Sequence changes in a computed 68-residue minibinder against a Mucilaginibacter SRPBCC family protein

The target is an SRPBCC family protein from Mucilaginibacter; the sequence shown may be one domain of it.

Target sequence: MPVINLQTYINAPVEDCFNLSRSVDMHLQSMQSHQEKAIAGITTGLMNLQDTVTWKATHFGLPFKMTVQITEMRYLEYFVDQMVSGPFKWFRHYHAFQAKGNGTLMLDEFVFKSPLSWLGKLVDRWVLKTYLHNLLQQRNEVIKQAAENVANTIRRADEYQHPMC

Starting binder, the first template: EEEEENYTEFEQKLIVRAGIWMLRRIRRMKKNGTLNEEHREKARAFHRWFRRFLRRNPLGRKEFKRLQ

The predicted pose of the binder on its target:
């Protein structure tokens, strides 16, 4: 059963990383190249436990629709989303957040099974896994840049607290 | 009894398009010198599987020819 693991260090607070990771708006931003839209469920803002969203996107020049649900959440620690309906037989995406140094270590574990062995066991595990790994990396880079951009703005604002001589 | 796969037309198109994406990625890795021996073994397995798929799936083969 294919598993994708990612670790991403983000020089930003845990709360910011956690909330950006469950943001519908941030997901849409991260998937602009696939023309993704939220067409049902929570279509803007932050997802909470039991919330669903239905995505419509283009992959390999073909249209896809997928509904996911937040099935587990412990605020600032982790959350899990799972497919309710879509092109997989099933998937589970675990997101965890740990303070590390002055920032956050963001952990992802994505486990999936494609329907009816579309590409065969070996090829399904390599081709689809490689594609999904690339998508998750792209998602995480967008979250990282957004979170670090906010943190940089706050640092500049804090610099104005020094009195002028 | 070997597993028999009956792919819909949409599935055959998807498999072909994902397969072409992977062929292009493998070609890029060879060109950039980033294809290690583990990846070469997987690439050979993928090419064998993809040729078998095209042989057995006429709609996929038609889509493959159209995208060349």
């Amino acid at each position: 059963m294919p598993v994708i693991n990612l670790q991403t260090y983000i020089n930003a607070p845990v709360e910011d990383c956690f909330n950006l990771s469950r943001s519908v708006d941030m997901h849409l931003q991260s998937m602009q190249s696939h023309q993704e839209k939220a067409i049902a469920g929570i279509t803007t803002g932050l997802m909470n436990l039991q919330d669903t969203v239905t995505w419509k996107a283009t992959h390999f020049g073909l249209p896809f629709k997928m509904t996911v649900q937040i099935t587990e959440m412990r605020y600032l620690e982790y959350f899990v989303d799972q497919m309710v309906s879509g092109p997989f037989k099933w998937f589970r995406h675990y997101h965890a957040f740990q303070a590390k140094g002055n920032g956050t270590l963001m952990l992802d574990e994505f486990v999936f099974k494609s329907p009816l062995s579309w590409l065969g066991k070996l090829v399904d595990r390599w081709v689809l896994k490689t594609y999904l790994h690339n998508l998750l990396q792209q998602r995480n880079e967008v979250i990282k840049q957004a979170a670090e951009n906010v943190a940089n703005t706050i640092r500049r604002a804090d610099e104005y607290q020094h009195p002028m001589c | 009894e070997e597993e028999e796969e009956n792919y819909t037309e949409f599935e055959q198109k998807l498999i072909v398009r994902a397969g072409i994406w992977m062929l292009r990625r493998i070609r890029r890795m060879k060109k950039n010198g980033t294809l290690n021996e583990e990846h070469r073994e997987k690439a050979r397995a993928f090419h064998r599987w993809f040729r078998r798929f095209l042989r057995r799936n006429p709609l996929g083969r038609k889509e493959f020819k159209r995208l060349q």

Every structure and every outcome below comes from a prediction model; none of it has been measured at the bench.

1. Round 1 places isoleucine in place of Lys42 and serine in place of Ala45, both on binder helix 3. Versus the template, the variant is predicted to be weaker, and the template stands. Lys42 lies against the target's Trp126, and Ile42 does the same; neither Ala45 nor Ser45 holds a steady contact. The contacts therefore do not account for the loss.

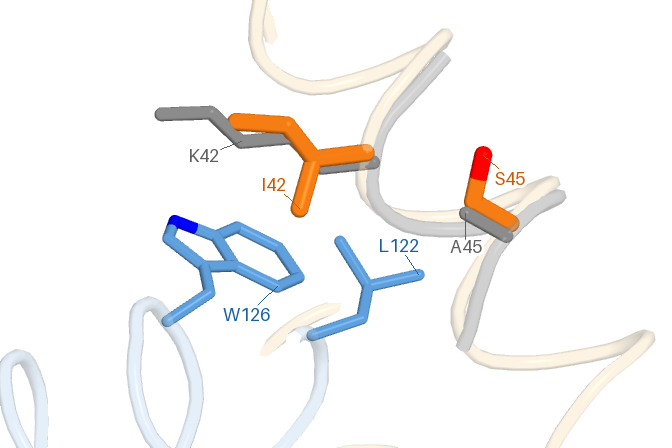
Close-up of isoleucine in place of Lys42 and serine in place of Ala45, with the old side chains gray, the new ones orange and the target's Leu122 and Trp126 blue. Here and below, any dashes link polar atoms that lie close in one sampled model; only those that persist from model to model count as bonds in the text.

2. Round 2 makes three changes on binder helix 2: leucine in place of Phe10, aspartate in place of Leu14 and lysine in place of Arg17. Together they are predicted to weaken binding to the target severely, so the template is kept. In the template, Phe10 and Leu14 cover the target's Leu62 and Phe64, Leu14 also reaches Phe60, and Arg17 hydrogen-bonds to the backbone of Phe60. The variant has no reliably placed interface to compare. A likely contributor is the charge that Asp14 brings to a greasy site.

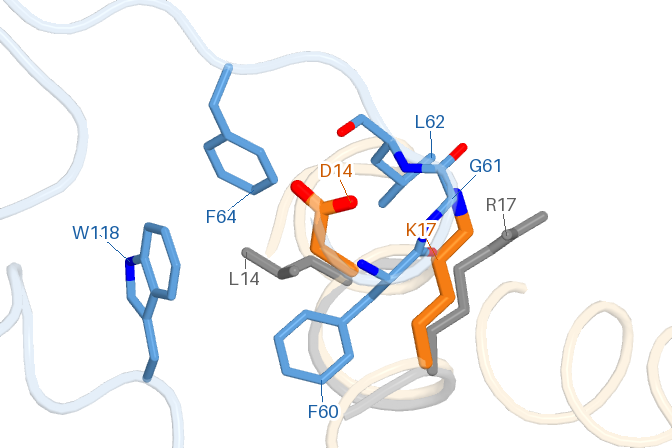
Close-up of aspartate in place of Leu14 and lysine in place of Arg17, laid onto the earlier pose, with the target's Phe60, Gly61, Leu62, Phe64 and Trp118 drawn.

3. Round 3 combines arginine in place of Lys13, valine in place of Ile26 and leucine in place of Lys42. The expectation is that this set leaves binding about unchanged, and the template is retained. Arg13 settles on the target's Leu62, which Lys13 only grazes, and Leu42 adds Leu122 to the existing contact with Trp126. Val26, being smaller, loses most of Ile26's hold on Trp126. The gains and the loss may offset one another.

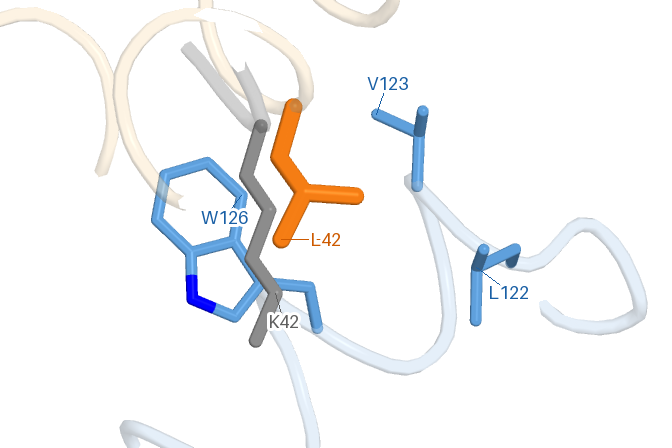
Close-up of leucine in place of Lys42, with the target's Leu122, Val123 and Trp126 drawn.

4. Round 4 introduces leucine in place of Phe10, glutamate in place of Leu14 and glutamate in place of Ala18. Carrying these changes, the binder is predicted to attach to the target far less firmly, and the template remains. Leu14 and Ala18 both rest on the target's Phe60 in the template, with Phe10 and Leu14 covering Leu62 and Phe64. The model gives no dependable pose for the variant. Two acidic side chains facing these nonpolar residues probably contribute, though the round does not separate them from the change at Phe10.

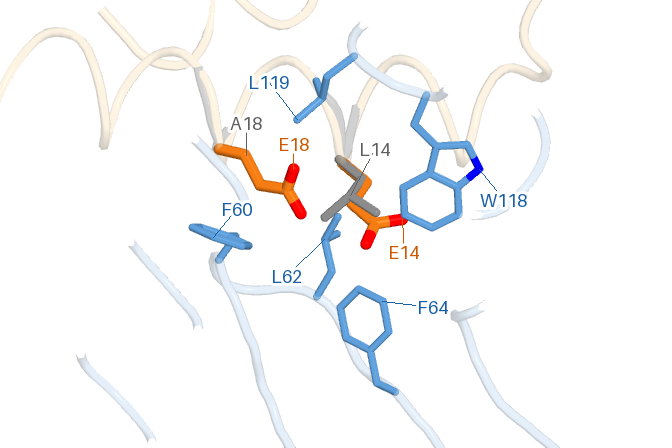
Close-up of glutamate in place of Leu14 and of Ala18, laid onto the earlier pose, with the target's Phe60, Leu62, Phe64, Trp118 and Leu119 drawn.

5. Round 5 tests glutamine in place of Tyr7, methionine in place of Glu11 and phenylalanine in place of Lys42. Against the target, this variant is predicted to perform worse than the template, which is kept. Tyr7, in a loop, stacks its contacts on the target's Trp118, including a hydrogen bond to that residue's backbone; Gln7 holds nothing steadily. Met11 moves from Trp118 to Leu116, and Phe42 stays on Trp126. Elsewhere Trp49 gains Leu122, while Ala43 and Phe46 lose Trp126. The absence of an aromatic ring at position 7 may matter here.

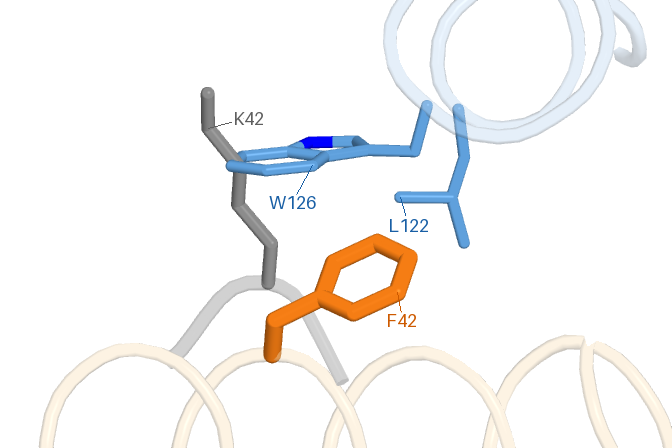
Close-up of phenylalanine in place of Lys42, with the target's Leu122 and Trp126 drawn.

6. Round 6 brings methionine in place of Trp21, arginine in place of His39 and phenylalanine in place of Trp49. Versus the template, the variant is predicted to be much weaker, and the template stands. Trp21 spans the target's Phe60, Thr130 and Tyr131; Trp49 contacts Leu119 and Val123 and hydrogen-bonds to the backbone of Leu119; His39 only brushes Trp126. The variant's own contacts cannot be read with confidence. Losing the broad aromatic surface of Trp21 is one plausible cause among the three changes.

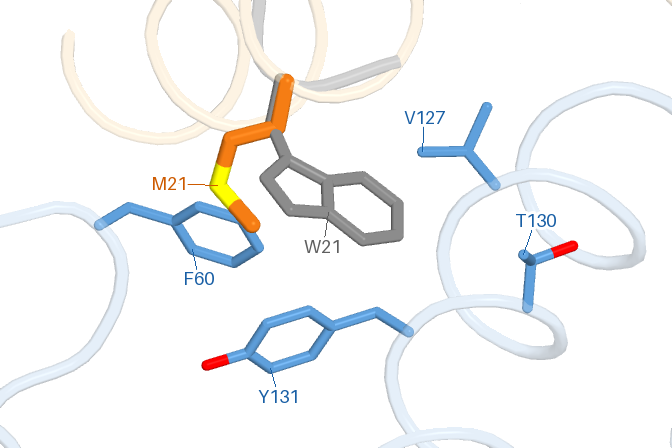
Close-up of methionine in place of Trp21, laid onto the earlier pose, with the target's Phe60, Val127, Thr130 and Tyr131 drawn.

7. Round 7 sets lysine in place of Arg17, leucine in place of Lys42 and methionine in place of Phe46. The combination is predicted to weaken binding to the target greatly, and the template is unchanged. Arg17 anchors to Phe60, through its backbone as well as its side chain, and to Leu62. Phe46 fills the space against the target's Val123, Trp126 and Val127. No trustworthy placement emerges for the variant. Since Leu42 also occurs in the roughly neutral round 3, suspicion falls more on positions 17 and 46, without separating them.

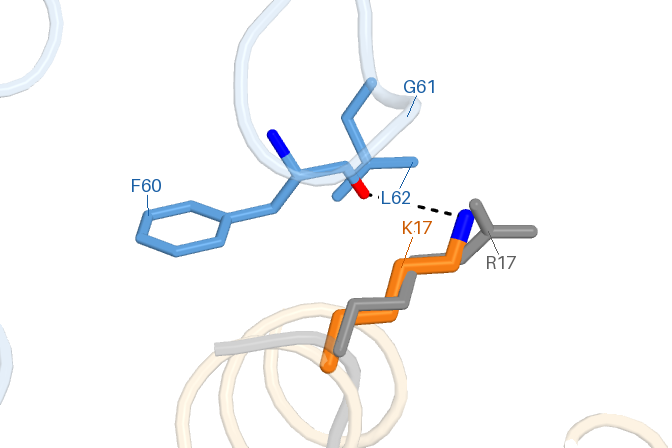
Close-up of lysine in place of Arg17, with the target's Phe60, Gly61 and Leu62 drawn.

8. Round 8 has leucine in place of Lys13, glycine in place of Arg17 and serine in place of Ala43. The expectation is that these changes weaken binding, and the template is kept. Leu13 gains a firm contact with the target's Leu62. Gly17, however, has no side chain with which to keep Arg17's hydrogen bond or its contact with Leu62, and is left only grazing Phe60. Ser43 likewise loosens from Trp126. The loss at position 17 probably outweighs the gain at 13.

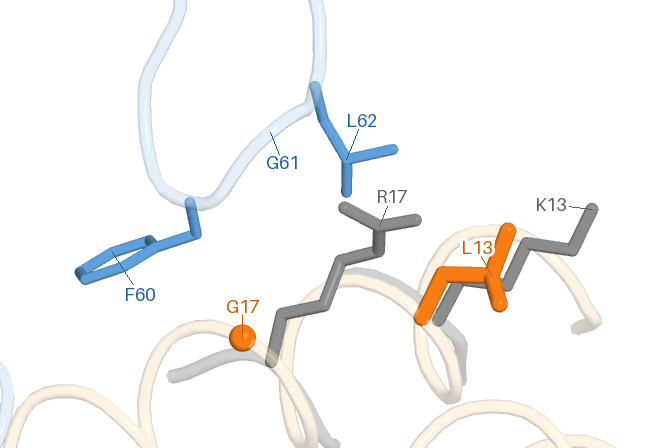
Close-up of glycine in place of Arg17 and leucine in place of Lys13, with the target's Phe60, Gly61 and Leu62 drawn.

9. Round 9 carries tyrosine in place of Phe10, phenylalanine in place of Leu14 and tyrosine in place of Trp49. With them, the binder is predicted to attach to the target less firmly, so the template stays. Phe14 keeps all of Leu14's partners, Phe60, Leu62 and Phe64. Tyr10 retains Leu62 but drops Phe64, and Tyr49 retains the hydrogen bond to the backbone of Leu119 and the contact with Val123 but no longer packs against Leu119. The more polar Tyr10 may suit the nonpolar Phe64 less well.

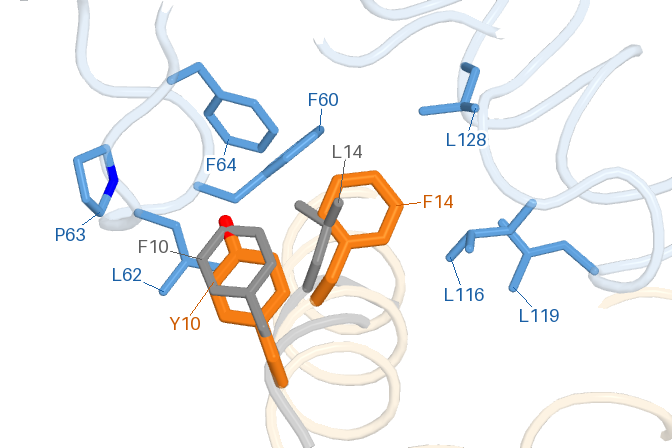
Close-up of phenylalanine in place of Leu14 and tyrosine in place of Phe10, with the target's Phe60, Leu62, Pro63, Phe64, Leu116, Leu119 and Leu128 drawn.

10. Round 10 uses valine in place of Leu14, tyrosine in place of Arg17 and valine in place of Ile26. Against the target, the variant is predicted to perform far worse than the template, which is retained. Leu14 and Arg17 share Phe60 and Leu62 in the template, and Ile26 sits on Trp126. The variant's interface is too uncertain to describe. Val26 appears in round 3 without a clear penalty, so the smaller Val14 and the uncharged Tyr17 are the likelier sources of trouble.

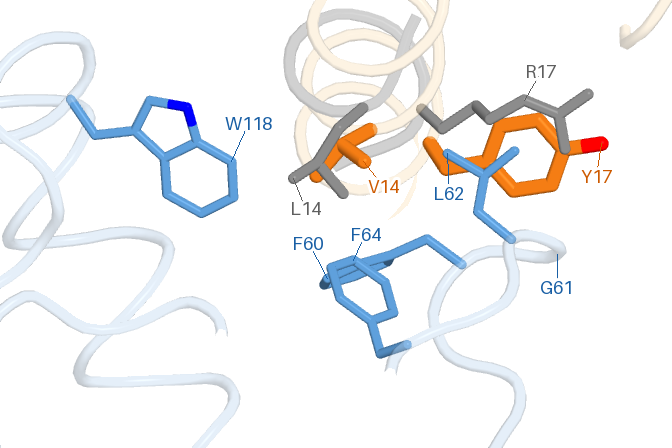
Close-up of valine in place of Leu14 and tyrosine in place of Arg17, with the target's Phe60, Gly61, Leu62, Phe64 and Trp118 drawn.

11. Round 11 substitutes phenylalanine in place of Trp21, leucine in place of Ile26 and leucine in place of Trp49. Versus the template, the variant is predicted to be weaker, and the template holds. Phe21 touches the same three target residues as Trp21, and Leu26 still meets Trp126. Leu49 differs more: it turns to Trp118 and Leu122, giving up Leu119, Val123 and the hydrogen bond to the backbone of Leu119. That lost bond may contribute, as Leu49 has no polar group to replace it.

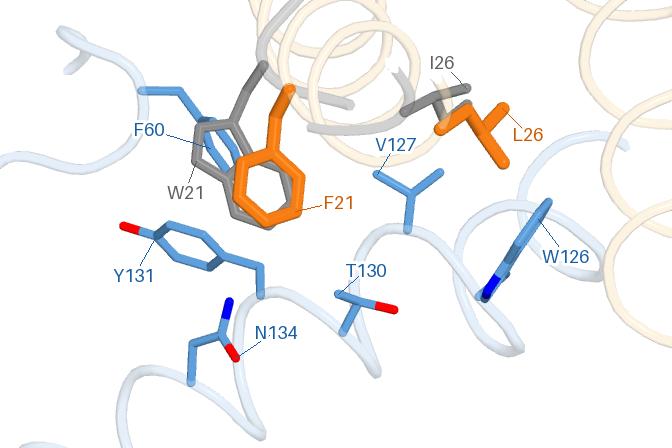
Close-up of phenylalanine in place of Trp21 and leucine in place of Ile26, with the target's Phe60, Trp126, Val127, Thr130, Tyr131 and Asn134 drawn.

12. Round 12 pairs threonine in place of Ile26 with alanine in place of Trp49. The pair is predicted to strengthen binding to the target, and both changes enter the new template. Thr26 has no steady contact, unlike Ile26 on Trp126, and Ala49 merely grazes Leu119 and Val123 without Trp49's hydrogen bond. In return, the binder's Phe53 now packs against Leu119. The small Ala49 may leave room for this, but the contact list alone does not explain the improvement.

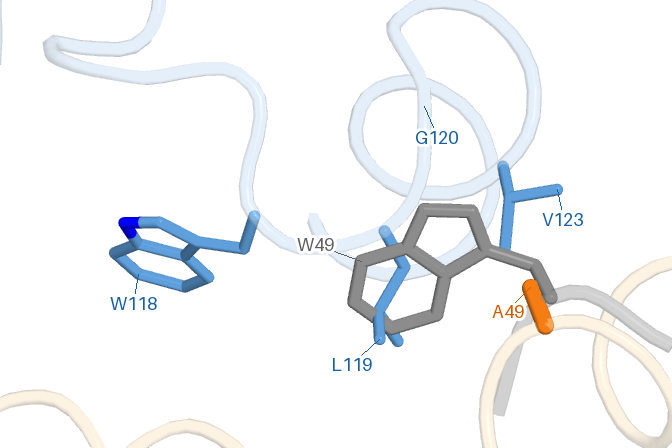
Close-up of alanine in place of Trp49, with the target's Trp118, Leu119, Gly120 and Val123 drawn.

13. Round 13 adds threonine in place of Asn36, asparagine in place of Ala43 and leucine in place of Arg61. The expectation is that the set strengthens binding, and all three changes join the template. Asn43 packs against the target's Trp126, which Ala43 only skims in the round 12 design; its larger side chain may help. Positions 36 and 61 have no steady target contact before or after. Glu11 gains Leu116, while Tyr7 loses its packing on Trp118. The contribution of each change remains unresolved.

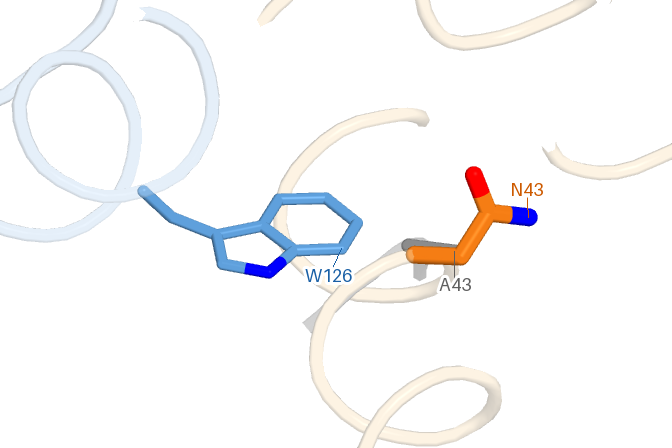
Close-up of asparagine in place of Ala43, with the target's Trp126 drawn.

14. Round 14 pairs glycine in place of Leu14 with histidine in place of Phe53. Carrying both, the binder is predicted to attach to the target far less firmly, and the round 13 template stays. Leu14 now touches Phe60, Leu62, Phe64 and Trp118, while Phe53 covers Leu119. The variant yields no pose worth interpreting. Gly14 removes a nonpolar side chain from the middle of four nonpolar partners, a probable part of the loss.

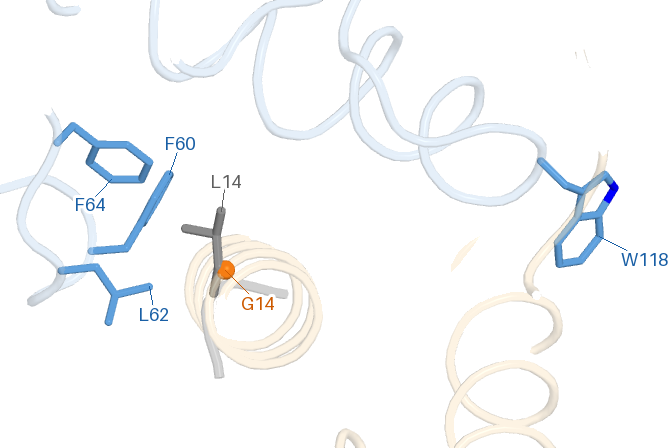
Close-up of glycine in place of Leu14, with the target's Phe60, Leu62, Phe64 and Trp118 drawn.

15. Round 15 puts aspartate in place of Glu3, isoleucine in place of Phe10 and proline in place of Glu11. Against the target, this variant is predicted to perform worse than the template, which is kept. The binder shifts in its predicted pose. Ile10 leaves Leu62 and Phe64 for Pro115 and Trp118, Pro11 loses Leu116, and Asp3 loses a faint touch on Lys121. Proline inside helix 2 may disturb the helix, though the other changes could also move the pose.

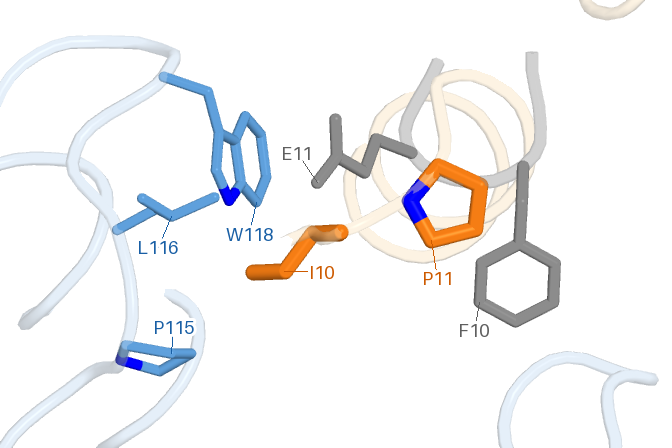
Close-up of isoleucine in place of Phe10 and proline in place of Glu11, with the old binder laid onto the new pose and the target's Pro115, Leu116 and Trp118 drawn.

16. Round 16 installs glutamine in place of Arg25, aspartate in place of His39 and alanine in place of Lys62. Versus the template, the variant is predicted to be stronger, and its three changes are carried forward. Gln25 keeps Arg25's contact with Thr130 and adds a hydrogen bond to the target's Asn134, a reasonable match of polar groups. Asp39 only grazes Trp126, where His39 packs, and position 62 stays clear of the target. Tyr7 regains Trp118 and Thr26 gains Trp126, while Phe10 loses Phe64 and Glu11 loses Leu116.

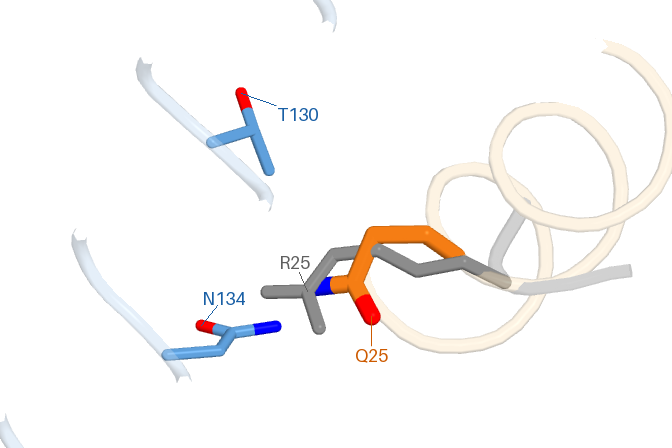
Close-up of glutamine in place of Arg25, with the target's Thr130 and Asn134 drawn.

17. Round 17 tries leucine in place of Phe10, isoleucine in place of Met22 and phenylalanine in place of Gln25. The trio is predicted to weaken binding to the target, leaving the round 16 template in place. Leu10 stays on Leu62, and Ile22 keeps Met22's partners Trp126, Val127 and Thr130. Phe25 packs on Thr130 and Asn134 but cannot keep Gln25's side-chain hydrogen bond, a possible cause. Trp21 gains Asn134, and Asp39 gains a hydrogen bond to Trp126, without a predicted net benefit.

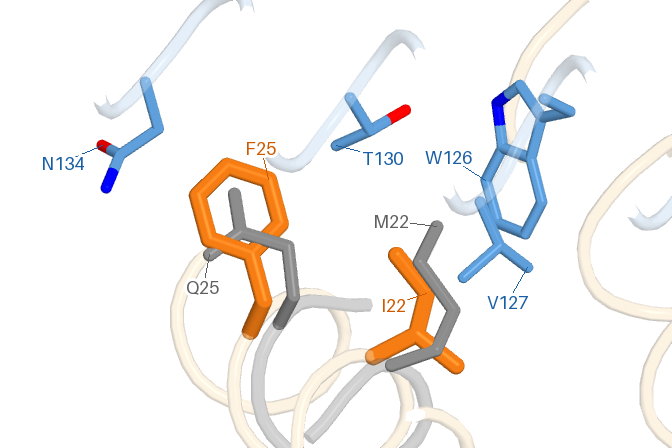
Close-up of isoleucine in place of Met22 and phenylalanine in place of Gln25, with the target's Trp126, Val127, Thr130 and Asn134 drawn.

18. Round 18 installs phenylalanine in place of Leu14, leucine in place of Ile15 and tryptophan in place of Asp39. The expectation is that these changes weaken binding drastically, and the template is retained. The pose moves: Phe14 keeps Phe60 and Phe64 but trades Leu62 and Trp118 for Leu116, Val123 and Leu128. Leu15 swaps Trp118 for Leu116 and Val123, and Trp39 still only skims Trp126. Tyr7 loses Trp118 altogether, and Ala18 loses Phe60. The bulk of Phe14 may help to force the shift.

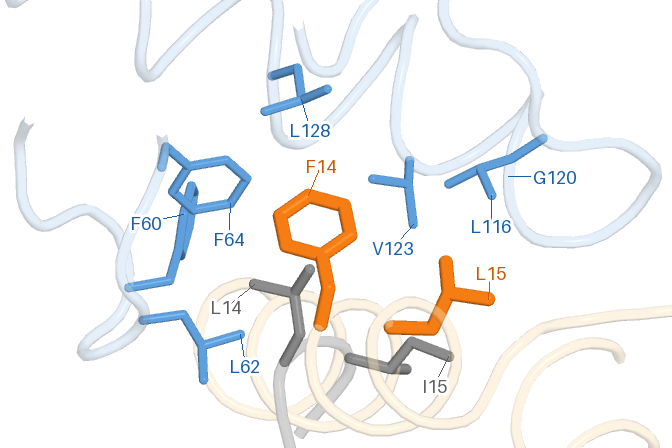
Close-up of phenylalanine in place of Leu14 and leucine in place of Ile15, with the target's Phe60, Leu62, Phe64, Leu116, Gly120, Val123 and Leu128 drawn.

19. Round 19 makes proline in place of Lys42, alanine in place of Asn43 and lysine in place of Ala62. With these changes, the binder is predicted to attach to the target less firmly, and the template is unchanged. Pro42 and Ala43 both still lie on Trp126, and Lys62 makes no steady contact. Asp39 gains a hydrogen bond to Trp126, but Gln25 loses its packing on Thr130 and Thr26 its packing on Trp126. Proline's rigidity within helix 3 may play a part.

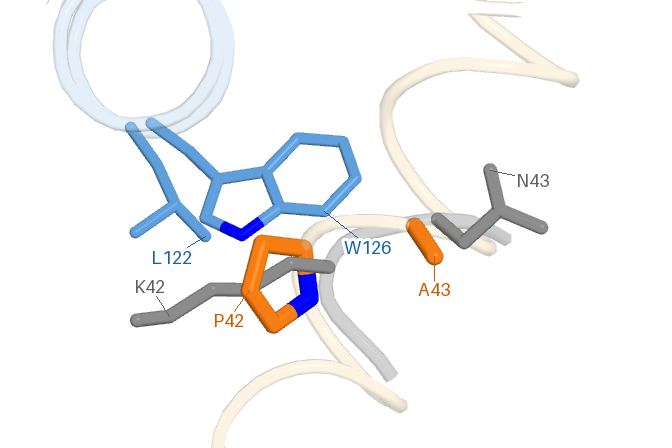
Close-up of proline in place of Lys42 and alanine in place of Asn43, with the target's Leu122 and Trp126 drawn.

The best design overall is that of round 16, combining the changes of rounds 12, 13 and 16. It is predicted to bind far more strongly than the starting binder.

Final binder: EEEEENYTEFEQKLIVRAGIWMLRQTRRMKKNGTLTEEDREKNRAFHRAFRRFLRRNPLGLAEFKRLQ

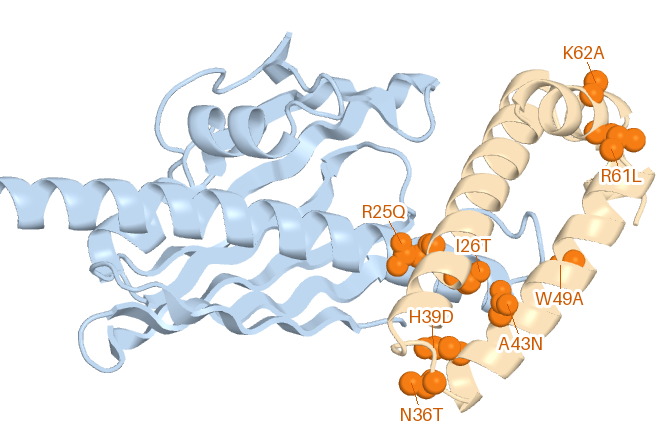
The whole final complex, with the target pale blue, the binder pale orange and the side chains that differ from the start shown as orange spheres.

What the predictions favor for this target is a largely nonpolar helix 2 with a few well-placed polar groups. Position 14 needs a mid-sized nonpolar side chain against Phe60, Leu62 and Phe64: leucine outlasts aspartate, glutamate, valine, glycine and phenylalanine, although each was tested alongside other changes. Phenylalanine is likewise favored at position 10 and tryptophan at 21. Arginine is favored at 17, where it both packs and hydrogen-bonds to the backbone of Phe60; every set replacing it is predicted to do worse. At the edge of the site, Tyr7 on Trp118 appears worth keeping.

Around Trp126, the preferences are less greasy. Phe46 provides the nonpolar core, while threonine at 26, asparagine at 43 and glutamine at 25, near Asn134, all belong to sets predicted to improve binding. Lysine at 42 is never bettered, though leucine there is tolerated once. Alanine at 49 accompanies a gain where phenylalanine, tyrosine and leucine accompany losses, so more contact is not always better.

The predictions advise against acidic side chains at positions 14 and 18, and against proline within the helices at 11 or 42. Because changes always came in groups, these remain tendencies rather than isolated effects.